Substitutions in a minibinder against an anti-sigma factor antagonist

The target is a bacterial anti-sigma factor antagonist from the Terrabacteria group, possibly one domain of the full protein. The site is a largely hydrophobic, mostly helical surface with polar and charged side chains mixed in.

Target sequence: MKSPVKVPEIALFEPNGYITAANVLEFQEQLTNLVNRSRSITFLVDMSRVEFLDSAGLMALVTAFRLAQSQEKSFNICSISPSVKIIFELTQLDRVLSIFPSRADFDAVITLPQAA

Starting binder, 69 residues with three helices: NEEVSLEDIDPEELEAIFSALADFLKSSSERKRKKVAKYVKKVRKEGGSSFKGYLKALKKILKEAKKDQ

Computed backbone of the complex, before any changes:
């Protein structure tokens, strides 16, 4: 027997390589388009293939989060590097941003039944 | 409850803090990292009720840690 389970449609973005000031405008544009143009209201940026992320790339993530928040959309990040995690912890942005250790951890949360 | 909000933060200031932290974590000695961690812990207990105030204190701590070397 199957009952309908309402699972949010997730828009996934999987950047890769080096994200630095030299190419951050492209990265920011991709994030902005994800938030603005997707039919989904829930987004996941999987950072597992990103090899390096400098301050400009970090700011691009924060900017995309703010954009999504302003539209009452859910912007989520997973698989950040240990150094990025420390930076978010020291700035206390880990209390603001929605960050998961892995794609699997995000998937587990998004598929849980809603407690009423 | 204290509210942590991105709306009150100058983006250029936040990016500068990210850059300072990245440089600090890359190049600093263990002694310097422990000193900064101690000051950050102190500021988190004393530094104030606002996220913006916390970030300003953190920026000051990072600048002072660089000047000590």
């Amino acid at each position: 027997m199957k009952s309908p389970v309402k699972v949010p449609e997730i828009a996934l973005f999987e950047p890769n390589g080096y994200i630095t000031a030299a190419n951050v405008l492209e990265f920011q544009e991709q994030l902005t388009n994800l938030v603005n143009r997707s039919r989904s209201i829930t987004f996941l940026v999987d950072m597992s293939r990103v090899e390096f992320l400098d301050s400009a790339g970090l700011m691009a993530l924060v900017t995309a989060f703010r954009l999504a928040q302003s539209q009452e959309k859910s912007f989520n990040i997973c698989s950040i590097s240990p150094s990025v995690k420390i930076i978010f912890e020291l700035t206390q942005l880990d209390r603001v941003l929605s960050i998961f250790p892995s794609r699997a951890d995000f998937d587990a949360v998004i598929t849980l039944p809603q407690a009423a | 409850n204290e509210e942590v909000s991105l709306e009150d933060i100058d983006p250029e200031e936040l990016e500068a803090i990210f850059s300072a932290l990245a440089d600090f974590l890359k190049s600093s000695s263990e002694r310097k990292r422990k000193k900064v961690a101690k000051y950050v812990k102190k500021v988190r207990k004393e530094g104030g009720s606002s996220f913006k105030g916390y970030l300003k204190a953190l920026k000051k701590i990072l600048k002072e840690a660089k000047k000590d070397q």

Every structure and binding effect here is a computational prediction, not a measurement. Each mutant is made from the best design so far, which I call the reference, and compared with it.

The first mutant is I9M, I17Y and L25Q. Predicted verdict: a large loss. No reliable complex emerges. Loop residue I9 and helix 1 residue I17 only graze the target, whereas L25 rests on its I86 and I87. A polar amide probably suits those isoleucines poorly, though the other substitutions may contribute.

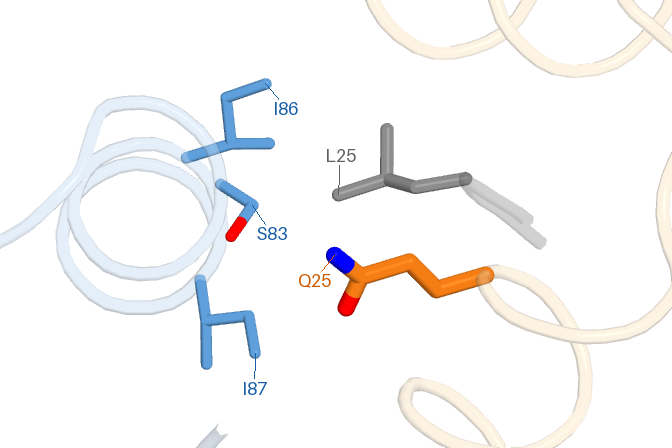
L25Q beside target S83, I86 and I87, with the old side chain gray, the new one orange and target residues blue. Dashes in these pictures mark polar contacts in a single prediction; a bond that most other predictions lack is treated as absent in the text.

With L14I, F18W and L58F, predicted binding weakens sharply, and the pose is uncertain. In the reference, helix 1 sets L14 against the target's M59, V62 and L93, and F18 among its S55, L58, M59, V62, I87, F88, T91 and L93. Tryptophan may be too big for such an enclosed spot, but the binder's L58, on helix 3 against target T91, also grows.

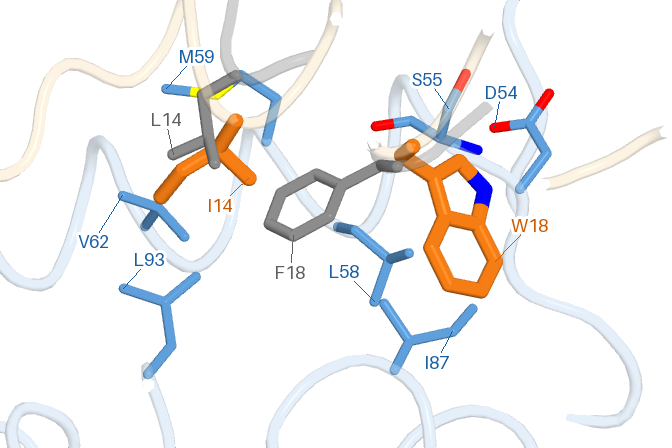
F18W and L14I overlaid on the reference pose, near target S55, L58, M59, V62, I87 and L93.

There is reason to expect that S19R with L21F makes binding weaker. Both lie on helix 1. R19 turns a glancing contact with target S55 into a hydrogen bond, and F21 adds T91 to the leucine's contacts with I87 and L90. However, binder L14 loses target V62 and binder F51 loses Q92, so the bulkier residues may disturb the fit elsewhere.

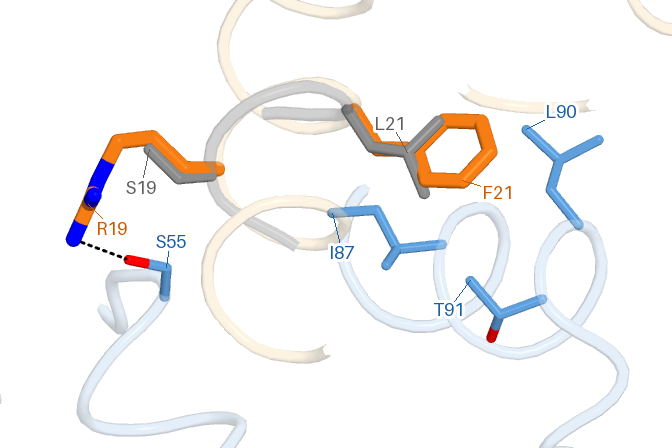
L21F and S19R with target S55, I87, L90 and T91.

For P11V with F51E, the predicted consequence is a large loss. No trustworthy pose is found. P11, in helix 1, only brushes the target's M59 and R66, while F51, in helix 3, covers its Q92 and L93. Putting a charge against that leucine is my main suspect.

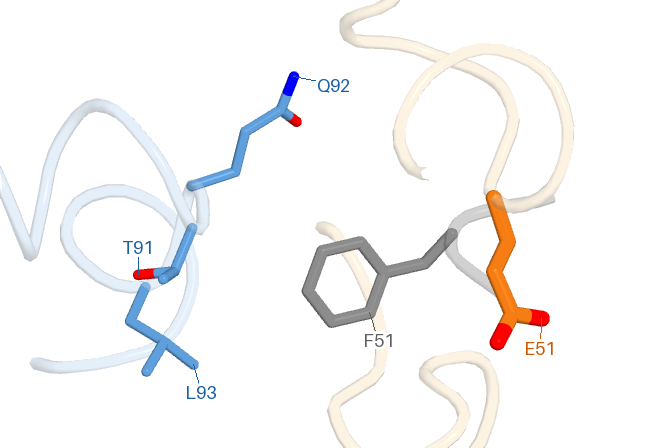
F51E near target T91, Q92 and L93.

The mutant carrying E15A and F18W is predicted to be a much weaker binder. It also lacks a dependable pose. Alanine shortens a helix 1 side chain that lies across the target's S55, A56 and M59. F18W has now fared badly with different partners, which suggests crowding without proving it.

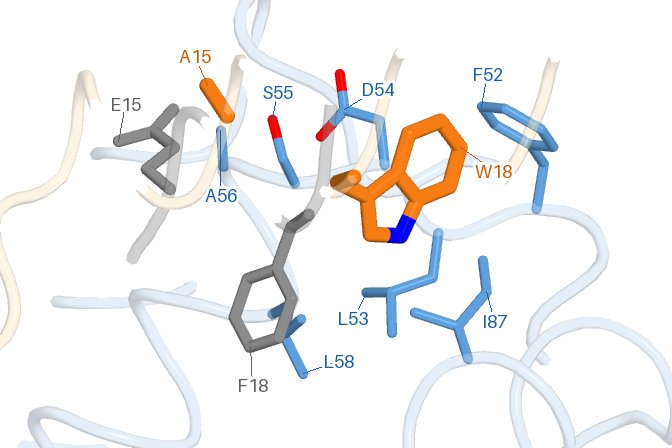
F18W and E15A near target D54, S55, A56, L58 and I87.

Next come F18H, S19N and R44Q. Computed verdict: a large loss. The binder cannot be placed with confidence. R44Q removes a helix 2 positive charge near target R95, which looks sensible, and position 19 is peripheral. A smaller, polar histidine in the greasy surroundings of F18 seems the likelier problem.

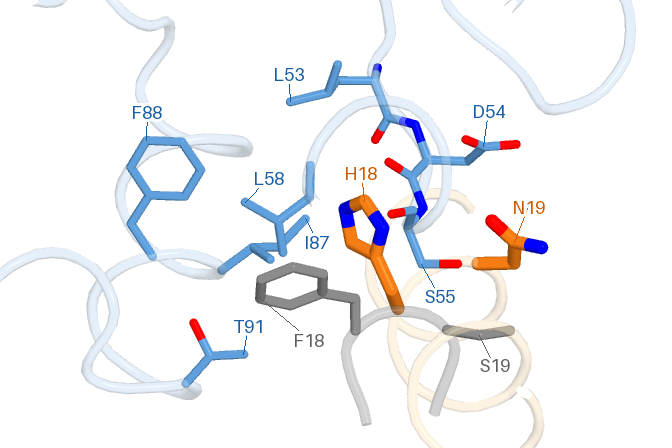
F18H and S19N near target S55, L58, I87, F88 and T91.

With V4M, F18Y and L55E, modelled binding falls steeply, again with no reliable pose. Loop residue V4 normally touches target V96, and helix 3 residue L55 leans on T91. Both the tyrosine hydroxyl and the glutamate could be costly to bury, and this mutant cannot separate them.

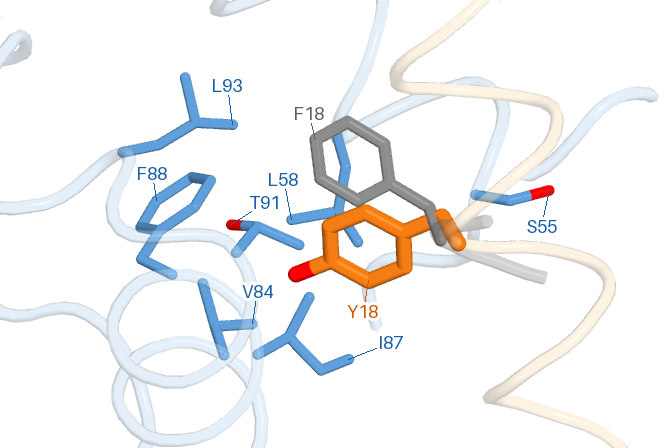
F18Y overlaid on the reference pose, among target S55, L58, V84, I87, F88, T91 and L93.

E7D with L14W can be expected to weaken binding. In the loop, D7 forms a salt bridge with target R66, which E7 only skims. But W14 keeps just M59 and L93, losing V62, while binder E15 loses M59 and F51 loses L93. The large ring may be wedging the surfaces apart.

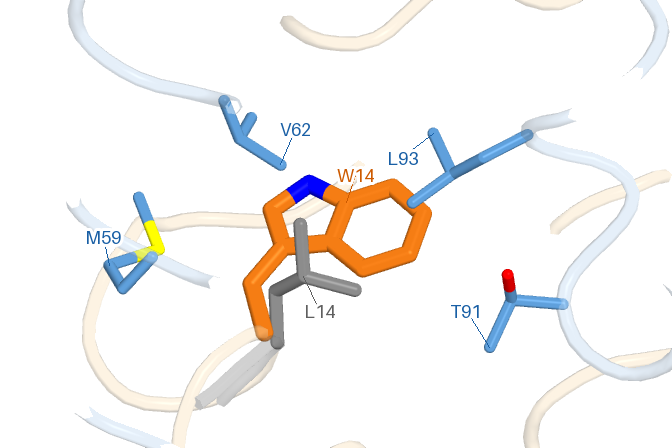
L14W with target M59, V62, T91 and L93.

For E2P, E3K and S19A, the predicted result is a gain. The contacts do not explain it. P2 now brushes target Q92, position 3 still has no steady contact, A19 grazes S55 as the serine does, and binder F51 loses Q92. Alanine may steady helix 1, or the changed charge of the N-terminal loop may help. All three carry forward into the new reference.

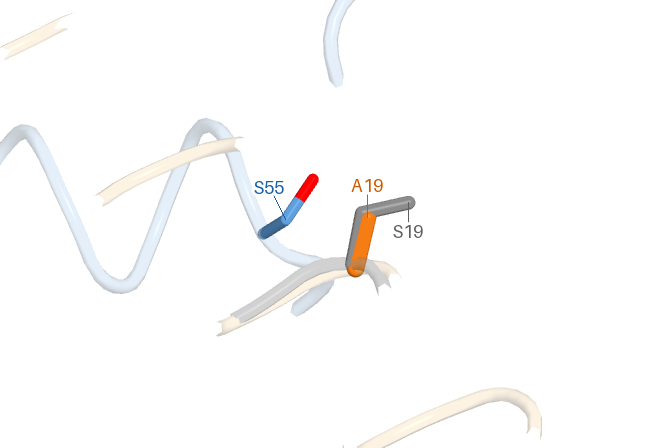
S19A next to target S55.

Built from that reference, the A37Y and R44K mutant is predicted to be the stronger binder. Both substitutions are on helix 2. A37 has no steady contact, whereas Y37 lies against the target's I86 and L90, a good hydrophobic surface for a ring. K44 keeps the arginine's contact with Q92, adds a hydrogen bond to the E89 backbone and, though still positive, no longer sits close to R95. Either could account for the gain, and this mutant becomes the reference.

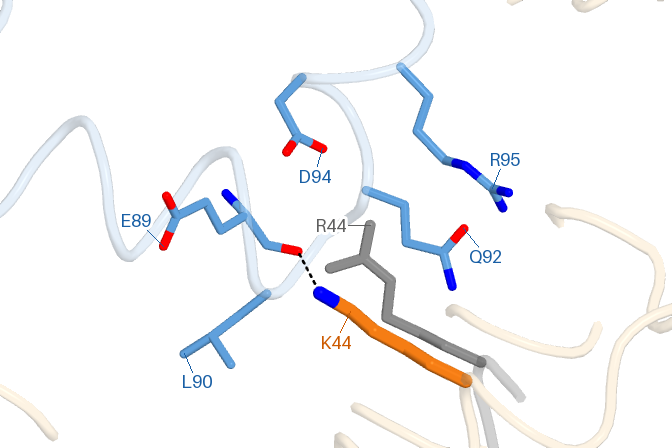
R44K with target E89, L90, Q92, D94 and R95.

Now take V4L, L6I and V40A. Predicted verdict: a loss. In the loop, I6 adds the target's V62 and V96 to F65, R66 and L93, and binder L14 picks up V62. However, L4 comes off V96, A40 on helix 2 hardly reaches the L90 that valine covers, and K44 loses its hydrogen bond. Those losses apparently outweigh the additions.

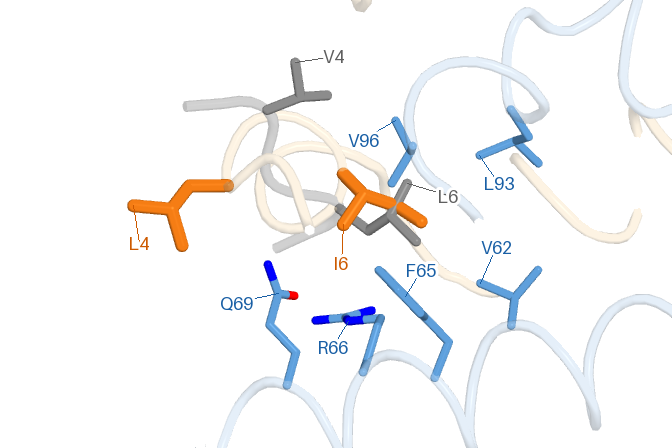
L6I and V4L with target V62, F65, R66, L93 and V96.

With L21M, L55A and L58F, predicted binding weakens greatly. M21 keeps target I87 but trades L90 for T91. On helix 3, A55 no longer reaches T91, and F58 shifts from T91 to L90. The original leucines seem to fit around this end of the target helix better than their replacements do.

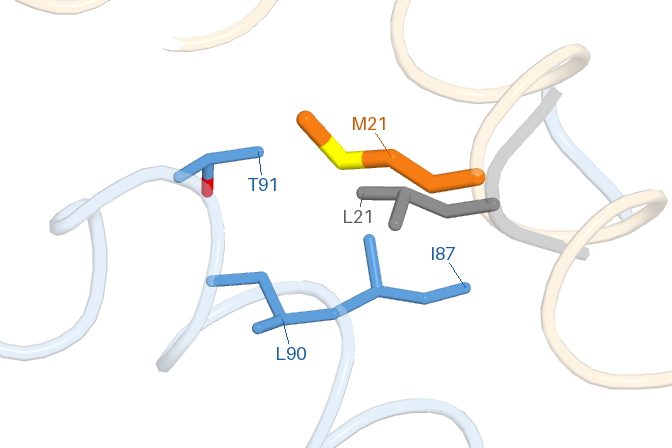
L21M with target I87, L90 and T91.

There is reason to expect that A19P, L55I and L58E make binding far weaker. No convincing pose remains. Proline can break helix 1 right beside F18, and both leucines that meet target T91 are replaced, one by a charge. The damage could be to the binder's fold as well as its interface.

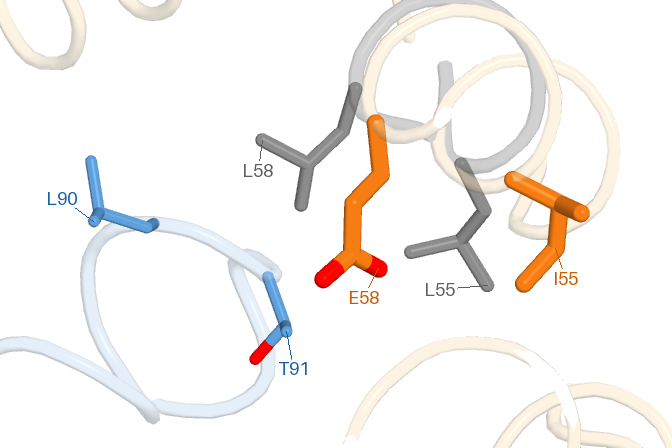
L58E and L55I overlaid on the reference pose, by target L90 and T91.

For E7W with E15W, the computed effect on binding is a loss. W7 lies against the target's R66 and Q69 and hydrogen bonds to Q69. W15 keeps S55, A56 and M59 and adds a hydrogen bond to S55. Binder L14 gains V62, though Y37 loses I86. These mostly richer contacts do not explain the result.

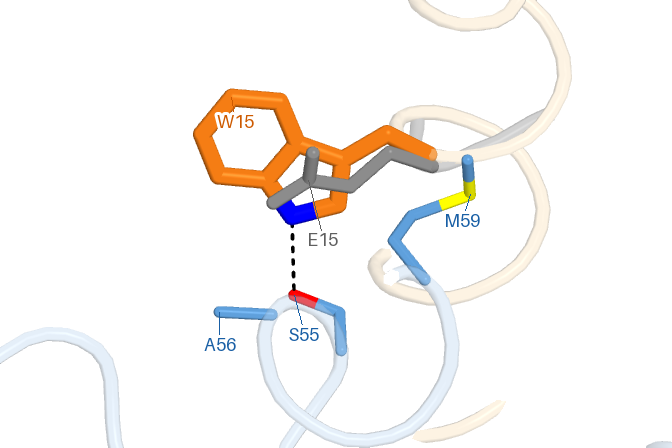
E15W with target S55, A56 and M59.

The E7R, K44W and L58F mutant is predicted to bind more weakly than the reference. R7 still only skims target R66, now with a like charge. W44 touches Q92 and R95 but gives up the hydrogen bond to the E89 backbone. F58 again moves from T91 to L90, and binder Y54 loses its side-chain packing on L90 while gaining a hydrogen bond to Q92. The ring at 58 may be displacing Y54.

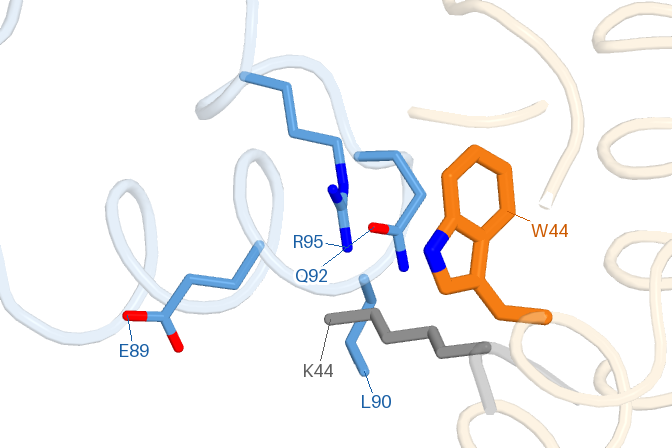
K44W with target E89, L90, Q92 and R95.

Then there is L6F with K44R. Modelled verdict: a loss. F6 adds the target's V62 and V96 and a backbone hydrogen bond with R66, but binder L14 loses L93. R44 drops the E89 hydrogen bond and puts its charge near R95 again. That fits a preference for lysine, although L6F may share the cost.

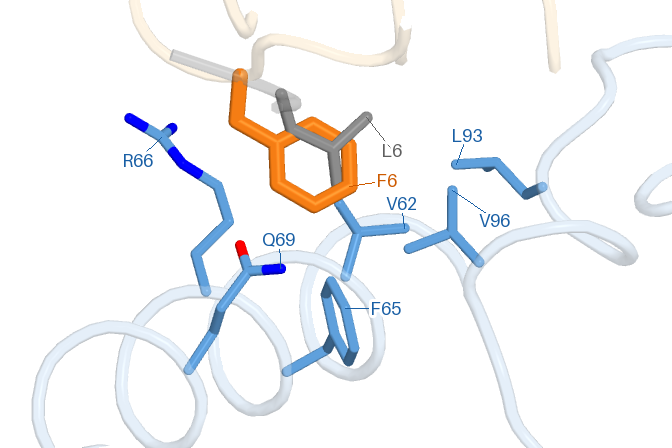
L6F with target V62, F65, R66, L93 and V96.

With L14F, E15I and A22S, all on helix 1, predicted binding weakens. F14 touches the same target residues as leucine, M59 and L93, while binder L6 loses L93. I15 keeps M59 but misses S55 and A56, and S22 grazes I87 just as alanine does. The extra bulk seems to buy nothing, and the shorter, branched isoleucine covers less.

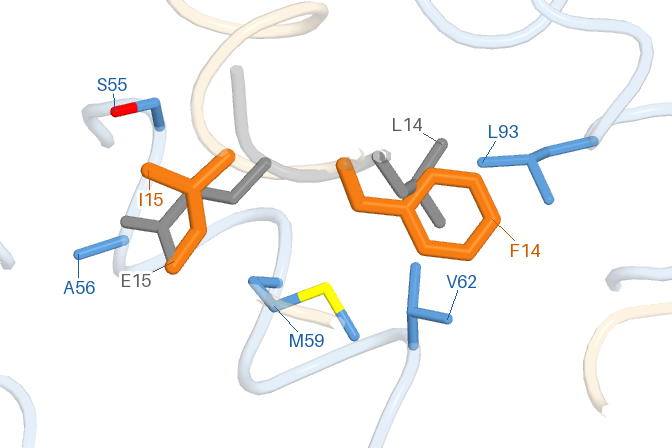
L14F and E15I with target S55, A56, M59, V62 and L93.

The best design overall carries E2P, E3K, S19A, A37Y and R44K. It is predicted to bind far better than the start, with a confidently modelled interface.

Final sequence: NPKVSLEDIDPEELEAIFAALADFLKSSSERKRKKVYKYVKKVKKEGGSSFKGYLKALKKILKEAKKDQ

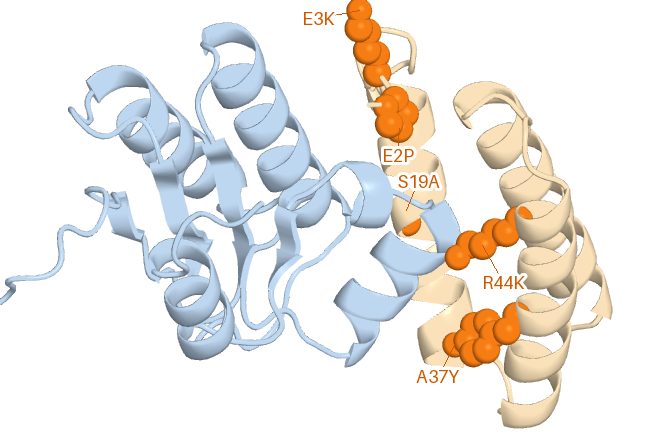
The final complex, with the target pale blue, the binder pale orange and side chains that differ from the start as orange spheres.

For this target, the predictions favor a hydrophobic helix 1 face centered on F18, which sits between the target's S55 to V62 stretch and its I87, F88, T91 and L93. Keep moderately sized leucines at binder positions 14, 21 and 25, E15 across target S55, A56 and M59, and the small alanine at 19. In the loop, V4 covers target V96, and L6 covers F65, R66 and L93.

On helix 2, they favor Y37 over the target's I86 and L90, V40 against L90, and K44 reaching the E89 backbone. On helix 3, keep L55 and L58 against target T91, F51 on L93, and Y54, which hydrogen bonds to the L90 backbone but is never varied here.

Every mutant replacing F18, enlarging L14 or L58, or putting a polar or charged residue in place of a hydrophobic contact has weaker predicted binding. Proline beside F18 and arginine near target R95 also look best avoided. Because substitutions always come in groups, these preferences are inferences, and an added hydrogen bond or salt bridge does not by itself signal a better design.